# Editing a nanobody against a polyketide cyclase/dehydrase

The surface this nanobody covers is a patch of β-strands and adjoining loops on a polyketide cyclase/dehydrase from Actinomycetes. It mixes small and hydrophobic residues with several arginines. All structures here are modeled, and every effect on binding is an estimate that no experiment has tested.

Target sequence: MTLSATGAAHPDMVWQRYADVDRWATWSPQIKAVHSVGRRLGPGLSGTVQGLGGVRAAFVVEAVDHDRRTWTWRVRLGRIRIRLHHEVRPQGRGSTTSLKMHGPRLVLLAYAPLARLALHRLVQP

Starting nanobody (VHH): QLQLVESGGGLVQAGGSMRLSCAASRNIADDLVGWHRQAPGKQRELVANIHGTKTWSADSVKGRFTISRDNTKNTVYLQMNSLKVEDTAVYYCAAVDLLIARLYWGQGTQVTVSS

The two are predicted to dock like this:
């Protein structure tokens, strides 16, 4: 499943919102808190996110490419496993960010509205 | 509830070897366990981690450091070879319980590499 959003935020601004773990709760409506082994996005970065309704998920970052503005991570919610790939690209004077998700179809469908809202917030100036 | 206790640090000459141990208060076979280090005046950085049979290590230590696990002892090791002065740091063990999504830290062990 692939989602995208386009908006006026500069690609560097969108990338900083991804790369700074302390900022995740500011654009992701499903994230209330992040507890991470580090503050900056990088391969092997791991931790937990606390979301809506007391839901907690574990994560590990698999890959980061700062030049291409791409990154991949795995999120585990109990026995549910989701792999996510993010990209930021210039679009006119703003940005397009995309999210490719792999996981159980019904879980991805249930998450998609929150993910669309998060992508929209990411590209707002 | 998970307690992590690091051991095996100390003083070593450059070019030498040292093995760090991270002893867990319970079975950690399914946890994501990693070693991190913090040199004076620097940010903490990930050195290596292990989950199941998969391992990863930072480029700065690749080929010199090896992470491993002994599940019968609830212990994760960091074998450090060809040590350099720049490897001097406090080394911390961290574990992520992937089922309940909780993060745990040890208190750290000092490694000092002298020239």
């Amino acid at each position: 499943m692939t989602l995208s959003a386009t908006g006026a935020a500069h690609p560097d601004m969108v990338w900083q919102r991804y790369a700074d773990v302390d900022r995740w709760a500011t654009w992701s409506p499903q994230i209330k808190a992040v507890h991470s082994v580090g503050r900056r996005l990088g391969p092997g970065l791991s931790g937990t996110v606390q979301g809506l309704g007391g839901v907690r998920a574990a994560f590990v970052v698999e890959a980061v490419d700062h030049d291409r503005r791409t990154w991949t991570w795995r999120v585990r919610l109990g026995r549910i496993r989701i792999r996510l790939h993010h990209e930021v690209r210039p679009q006119g004077r703003g940005s397009t960010t995309s999210l490719k998700m792999h996981g159980p179809r019904l879980v991805l469908l249930a998450y998609a509205p929150l993910a669309r809202l998060a992508l929209h917030r990411l590209v707002q100036p | 509830q998970l307690q992590l206790v690091e051991s095996g640090g100390g003083l070593v000459q450059a070019g030498g070897s040292m093995r760090l141990s991270c002893a867990a208060s319970r079975n950690i076979a399914d946890d994501l366990v990693g070693w991190h280090r913090q040199a004076p005046g620097k940010q903490r950085e990930l050195v290596a981690n292990i989950h199941g049979t998969k391992t990863w290590s930072a480029d700065s230590v690749k080929g010199r450091f090896t992470i491993s696990r002994d599940n019968t002892k609830n212990t994760v090791y960091l074998q450090m070879n060809s040590l350099k002065v720049e490897d001097t740091a406090v080394y911390y063990c961290a574990a992520v319980d992937l089922l309940i999504a909780r993060l745990y830290w040890g208190q750290g062990t000092q490694v000092t590499v002298s020239s």

Residues are numbered sequentially along each chain, not by an antibody scheme. At the start, the binder's CDR3 lies across the target's strands, CDR1 meets target Ser46 and Val60, and CDR2 meets target Pro43 and Gly44. Framework residues cover target Val37 and Gly44. Each mutant is made from the best design so far, called the template, and compared with it. All edits are in the binder.

## 1. L32I

Leu32 in CDR1 rests against target Ser46 and Val60. With L32I, the predicted interface is better than that of the starting design, and this mutant becomes the template.

Ile32 keeps both partners, while binder Asn49 gains a hydrogen bond to target Ser46 and binder Trp56 reaches target Val60. Branching closer to the backbone may help the neighboring residues settle.

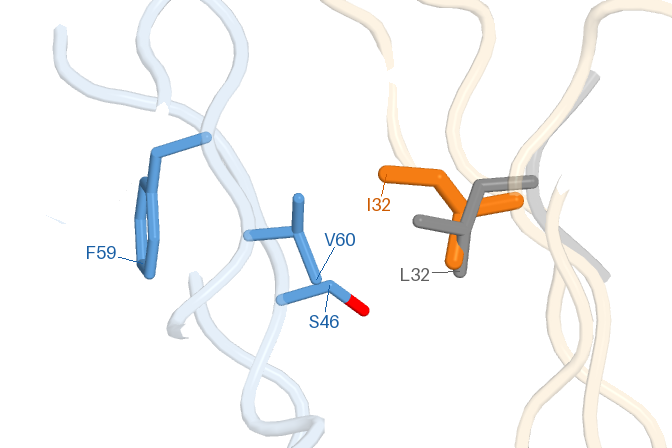
L32I beside target Ser46, Phe59 and Val60, with the old side chain gray, the new one orange and target residues blue. These views use one predicted model apiece and draw its polar contacts as dashes; a bond that most other predictions lack is treated as absent in the text.

## 2. L98E+L99D

In CDR3, Leu98 lies against target Arg76, and Leu99 against target Gly78. Set against the template, the mutant is computed to be better, and both edits are carried forward.

Both acids form salt bridges with target Arg76, and Glu98 also touches target Ala58. Carboxylates probably suit this positive site better than leucines do, though their individual shares are unknown.

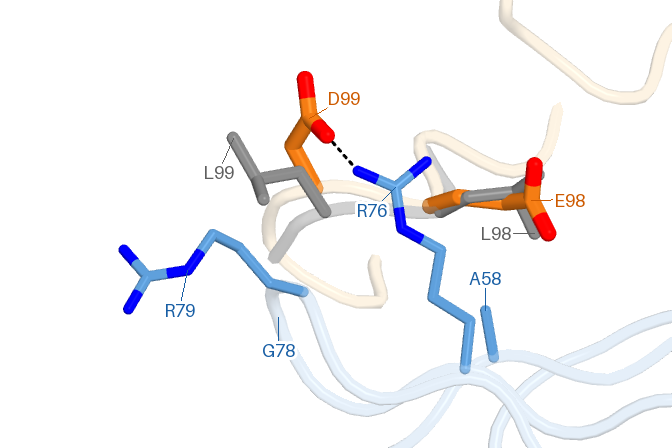
L98E+L99D with target Ala58, Arg76, Gly78 and Arg79.

## 3. K54H+E98W

Lys54 in CDR2 grazes target Glu62, while Glu98 touches target Ala58 and pairs with Arg76. Together the edits are predicted to be strongly detrimental to binding.

His54 has no steady partner. Trp98 spreads over target Ala58, Phe59, Val75 and Arg76 without a salt bridge, and binder Trp56 loses target Val60 and Glu62. The bulky new ring may displace the binder, but neither edit is tested alone.

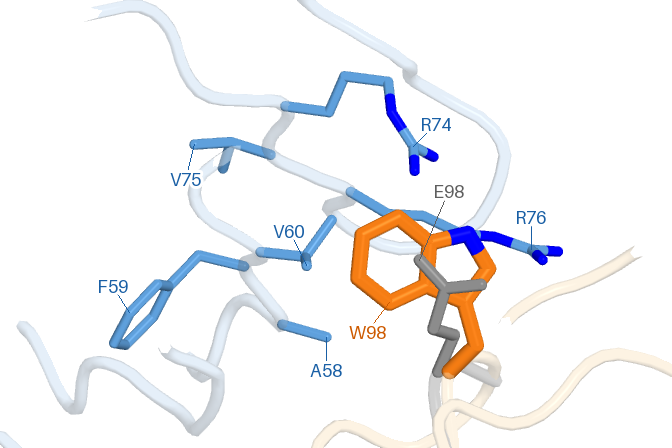
E98W among target Ala58, Phe59, Val75 and Arg76.

## 4. I32V+E98R

Ile32 covers target Ser46 and Val60, and Glu98 pairs with target Arg76. Predicted affinity after these edits is greatly reduced.

The mutant has no reliable modeled placement, so its contacts are unknown. An arginine facing target Arg76 would plausibly be repelled, and the shorter valine could loosen the packing.

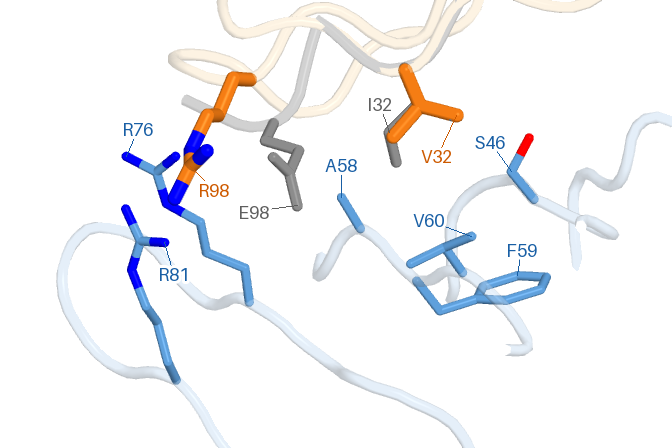
I32V+E98R laid onto the template's pose, near target Ser46, Val60 and Arg76.

## 5. W56D+I100E

Binder Trp56 in CDR2 contacts target Pro43, Gly44, Val60 and Glu62, hydrogen bonding to the Glu62 backbone. Ile100 in CDR3 only brushes target Arg56. After the edits, the binder is expected to hold on about as tightly as the template, which stays in place.

Asp56 just reaches target Pro43 and Gly44, and Glu100 makes a backbone hydrogen bond to target Arg56. From this mutant alone, the edits could be either neutral or offsetting.

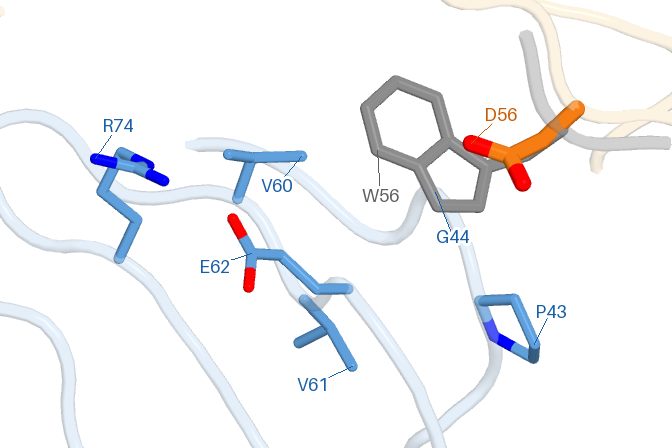
W56D near target Pro43, Gly44, Val60 and Glu62.

## 6. I100T

Ile100 has only a glancing contact with target Arg56. With I100T, the modeled interface is far worse than the template's.

No dependable binding arrangement emerges. The contacts do not explain so large a loss, especially as glutamate is tolerated here in mutant 5.

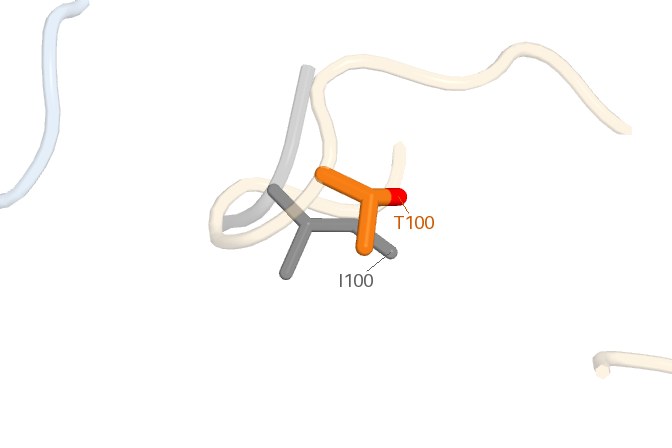
I100T, with no target residue close enough to be drawn.

## 7. A101Q

Ala101 in CDR3 nestles among target Thr48, Arg56, Ala57 and Ala58, with a backbone hydrogen bond to Arg56. The computed comparison puts A101Q far below the template.

The binder cannot be placed with confidence. Glutamine is probably too long for a space that fits a methyl group.

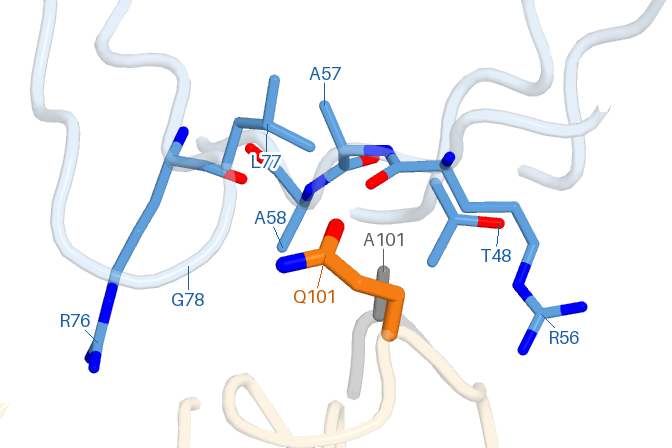
A101Q laid onto the template's pose, among target Thr48, Arg56, Ala57 and Ala58.

## 8. W56T+L103Q

Binder Trp56 spans target Pro43, Gly44, Val60 and Glu62, and Leu103 in CDR3 leans on target Ser36 and Val37. This pair is predicted to harm binding severely.

Thr56 retains target Pro43 and Gly44, but Gln103 merely skims the strands and loses target Val37, which binder Arg44 now touches. Since mutant 5 tolerates losing the tryptophan, the loss of hydrophobic packing at 103 is the likelier cause.

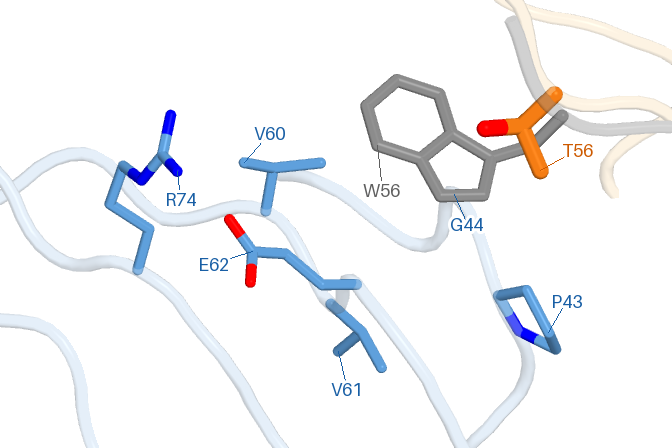
W56T beside target Pro43, Gly44, Val60 and Glu62.

## 9. A101G

This edit removes the Ala101 methyl group from between target Thr48, Arg56, Ala57 and Ala58. Expected affinity falls sharply.

The modeled complex is too uncertain to show contacts. Glycine may leave a gap and make the loop more flexible. Together with A101Q, this suggests a site sized for alanine.

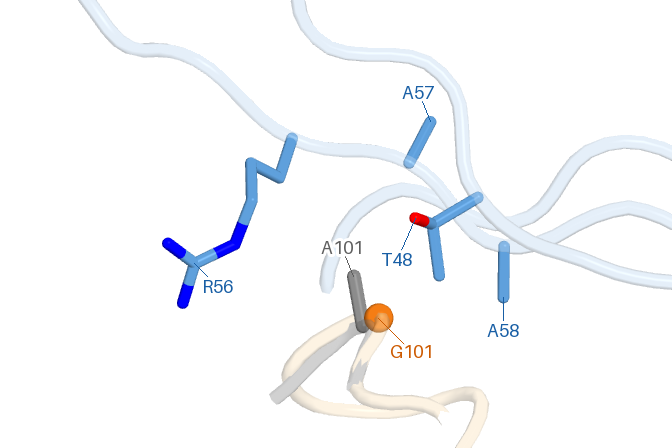
A101G laid onto the template's pose, with target Thr48, Arg56, Ala57 and Ala58.

## 10. W56D

Here the only edit replaces binder Trp56, with its contacts to target Pro43, Gly44, Val60 and Glu62. The mutant is predicted to grip about as tightly as the template, which is retained.

Asp56 still meets target Pro43 and Gly44. Binder Asn49 gains packing against Gly44, while Glu98 loses its salt bridge to target Arg76. The tryptophan's broad contact apparently adds little net benefit, and by comparison I100E in mutant 5 also looks neutral.

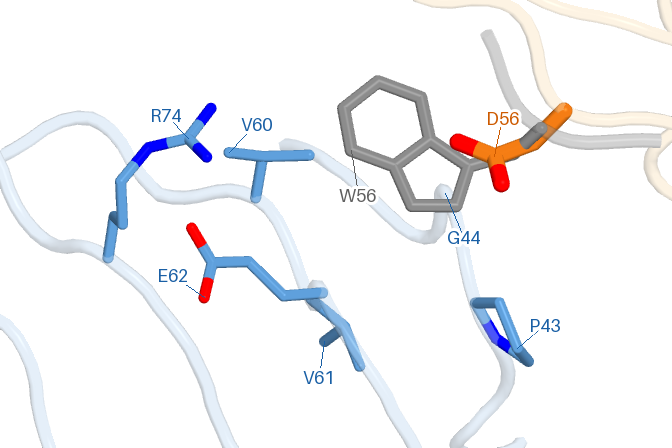
W56D with target Pro43, Gly44, Val60 and Glu62.

## 11. W56Y+V96H

Binder Trp56 lies over target Pro43 and its neighbors, and Val96 in CDR3 sits on target Ser46 and Gly47. The predicted interface is much poorer than the template's.

No trustworthy pose results. Because position 56 tolerates even aspartate, suspicion falls on His96, whose larger polar ring may not fit against the strand.

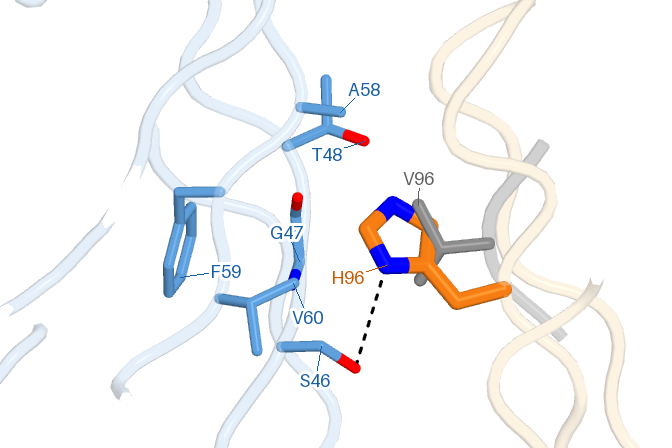
V96H near target Ser46, Gly47 and Thr48.

## 12. I32N+E98A

Ile32 touches target Ser46 and Val60, and Glu98 touches target Ala58 and Arg76. In the modeled ranking, this mutant falls far behind the template.

Its position on the target is unresolved. Asparagine brings polarity to a hydrophobic contact, and alanine gives up both reach and charge, so either could be responsible.

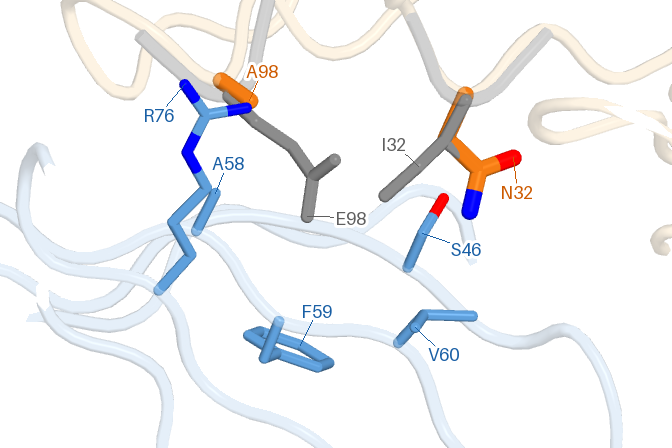
I32N+E98A with target Ser46, Ala58, Val60 and Arg76.

## 13. D99Y

Asp99 forms a salt bridge with target Arg76. Applied to this binder, D99Y is predicted to be detrimental.

Tyr99 rests on target Gly78, as the original leucine does, and the bridge is gone. This single edit suggests that charge pairing is worth more here than added packing.

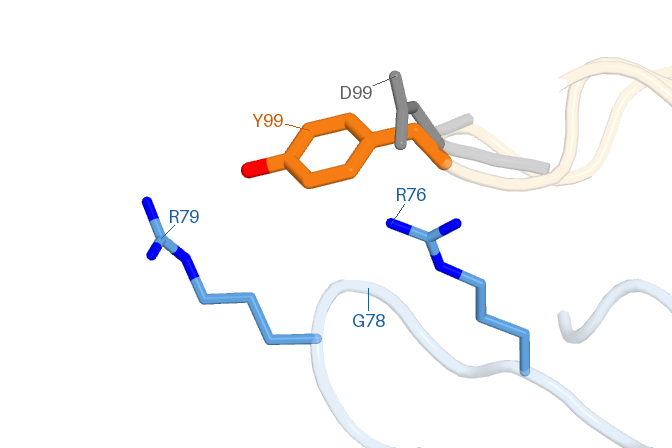
D99Y beside target Arg76, Gly78 and Arg79.

## 14. I32V+D99P

Ile32 meets target Ser46 and Val60, while Asp99 pairs with target Arg76. Computed affinity is much lower after these edits.

There is no convincing pose to inspect. Proline removes the charge and may distort CDR3, although the smaller Val32 could also contribute.

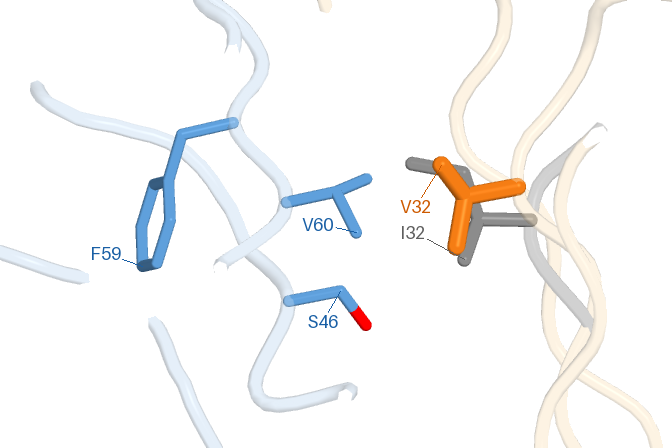
I32V near target Ser46, Phe59 and Val60.

## 15. I32D+N49T

Ile32 lies against target Ser46 and Val60, and Asn49 in CDR2 hydrogen bonds to the backbone of target Gly44. The mutant is expected to hold the target far more loosely than the template does.

Its binding geometry is uncertain. Burying a charge beside target Val60 is probably costly, and threonine may be too short to keep the hydrogen bond.

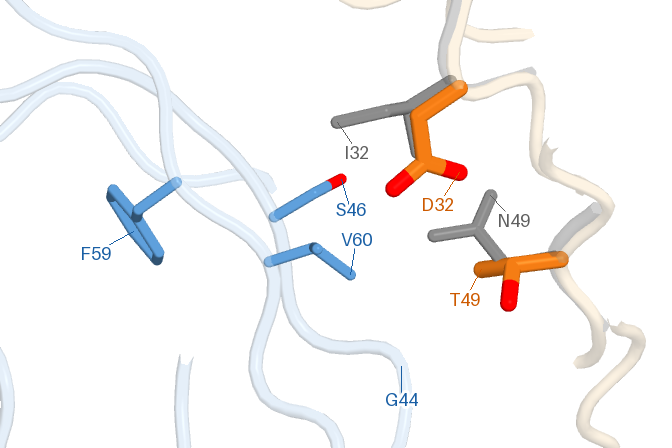
I32D+N49T laid onto the template's pose, near target Gly44, Ser46 and Val60.

## 16. H51E+W56L

His51 in CDR2 hydrogen bonds to target Arg74, and binder Trp56 covers target Pro43, Gly44, Val60 and Glu62. The predicted interface improves on the template's, so both edits are carried forward.

Glu51 forms a salt bridge with target Arg74, Leu56 touches only target Pro43, and Glu98 loses its bridge to target Arg76. The new charge pair is a plausible source of the gain, but the edits are not separated.

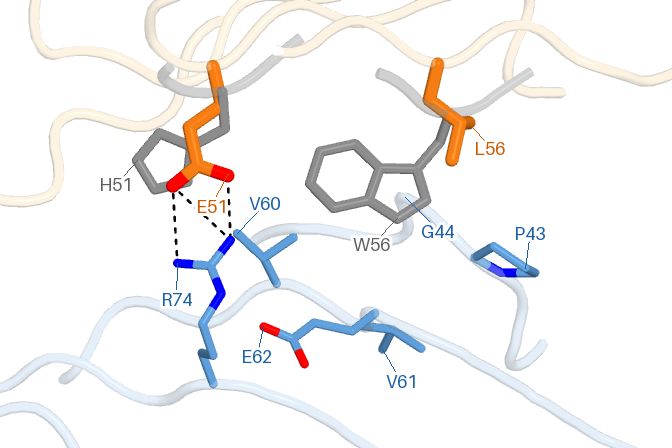
H51E+W56L with target Pro43, Val60, Glu62 and Arg74.

## 17. N49K

Asn49 still hydrogen bonds to the backbone of target Gly44. Compared with the new template, N49K is computed to be worse.

Lys49 touches Gly44 without that bond. Binder Val96 loses target Gly47 and Ile100 loses its backbone bond to target Arg56, although Glu98 gains a bridge to target Arg74. The compact amide may help keep the binder aligned.

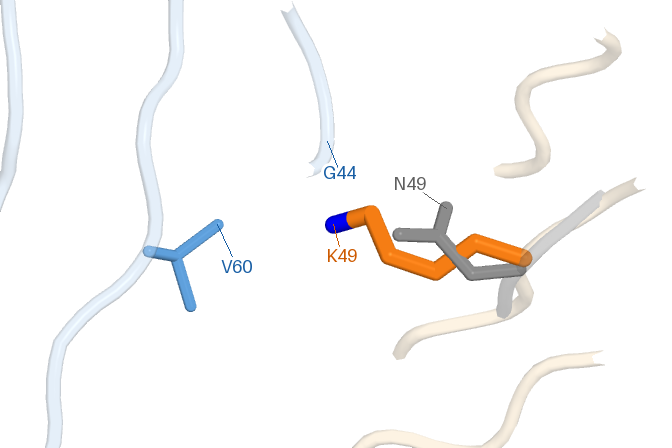
N49K beside target Gly44 and Val60.

## 18. L103E

Leu103 now covers target His35, Ser36 and Val37. L103E is predicted to be highly damaging to binding.

Glu103 keeps target His35, hydrogen bonds to Thr48 and forms a salt bridge with Arg56, but leaves Ser36 and Val37. Binder Ile100 loses its backbone bond to target Arg56, and Ala101 loses target Thr48. The new polar contacts apparently cannot repay the disturbed packing.

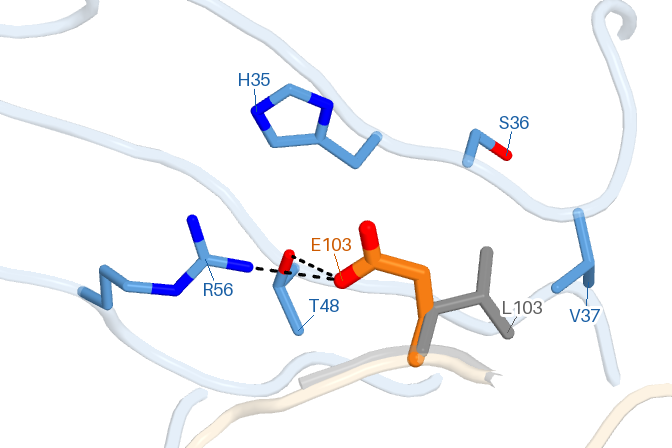
L103E among target His35, Ser36, Val37, Thr48 and Arg56.

## 19. L56T+L103E

Binder Leu56 touches target Pro43, and Leu103 lies on target His35, Ser36 and Val37. Predicted affinity is reduced, and the template stands.

Thr56 only grazes target Pro43 and Gly44, while Glu103 again bonds to target Thr48 and Arg56 as its CDR3 neighbors lose contacts. Binder framework residues His36, Gln43 and Arg44 gain contacts with target Gly38, Arg40 and Val37, respectively, which may explain why the loss is smaller than with L103E alone.

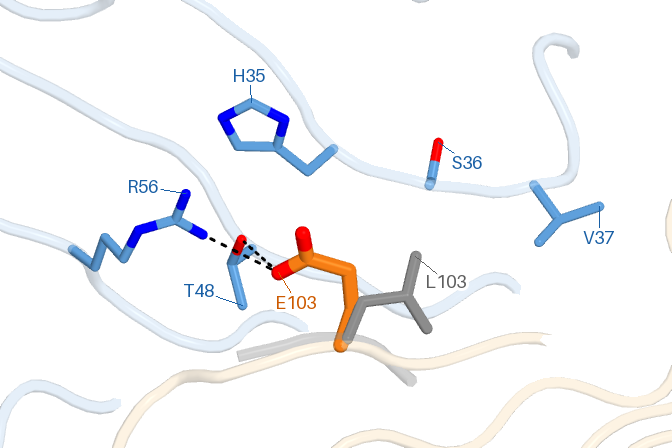
L103E with target His35, Val37, Thr48 and Arg56.

## What this target wants from a binder

The best design is mutant 16, which carries L32I+H51E+W56L+L98E+L99D and is predicted to bind far better than the start, with a confidently modeled interface.

Final sequence: QLQLVESGGGLVQAGGSMRLSCAASRNIADDIVGWHRQAPGKQRELVANIEGTKTLSADSVKGRFTISRDNTKNTVYLQMNSLKVEDTAVYYCAAVDEDIARLYWGQGTQVTVSS

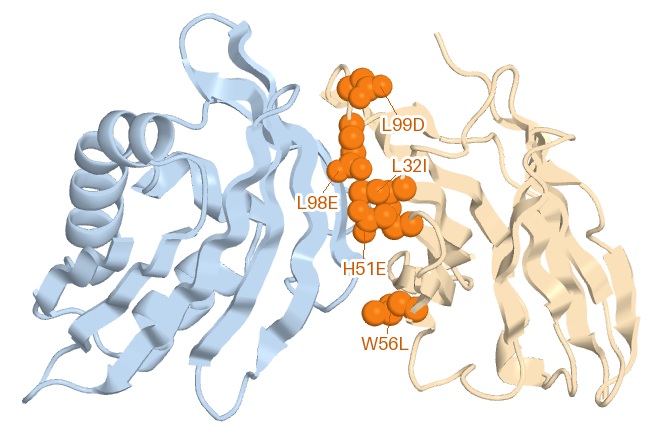
The final complex, with the target pale blue, the binder pale orange and side chains that differ from the start as orange spheres.

The predictions favor acidic side chains facing target Arg74 and Arg76. Binder Glu51 and Asp99 make the salt bridges, while Glu98 lies against target Ala58 and Arg76. Across the strands they favor closely fitting nonpolar residues: Ile32 on target Val60, Val96 on target Ser46 and Gly47, Ala101 between target Thr48 and Ala58, and Leu103 on target Val37 alongside framework His36 and Trp105. Asn49 supplies a hydrogen bond to the target Gly44 backbone, and binder position 56 needs no large ring.

The same predictions argue against resizing Ala101, putting threonine at 100 or lysine at 49, and removing the charge at 99. Mutants that replace Ile32, Val96 or Glu98 also fare poorly, though always with a second edit. Polar residues at 103 are disfavored even when they add a salt bridge, so a new charge pair looks most useful where the hydrophobic packing on the strands survives.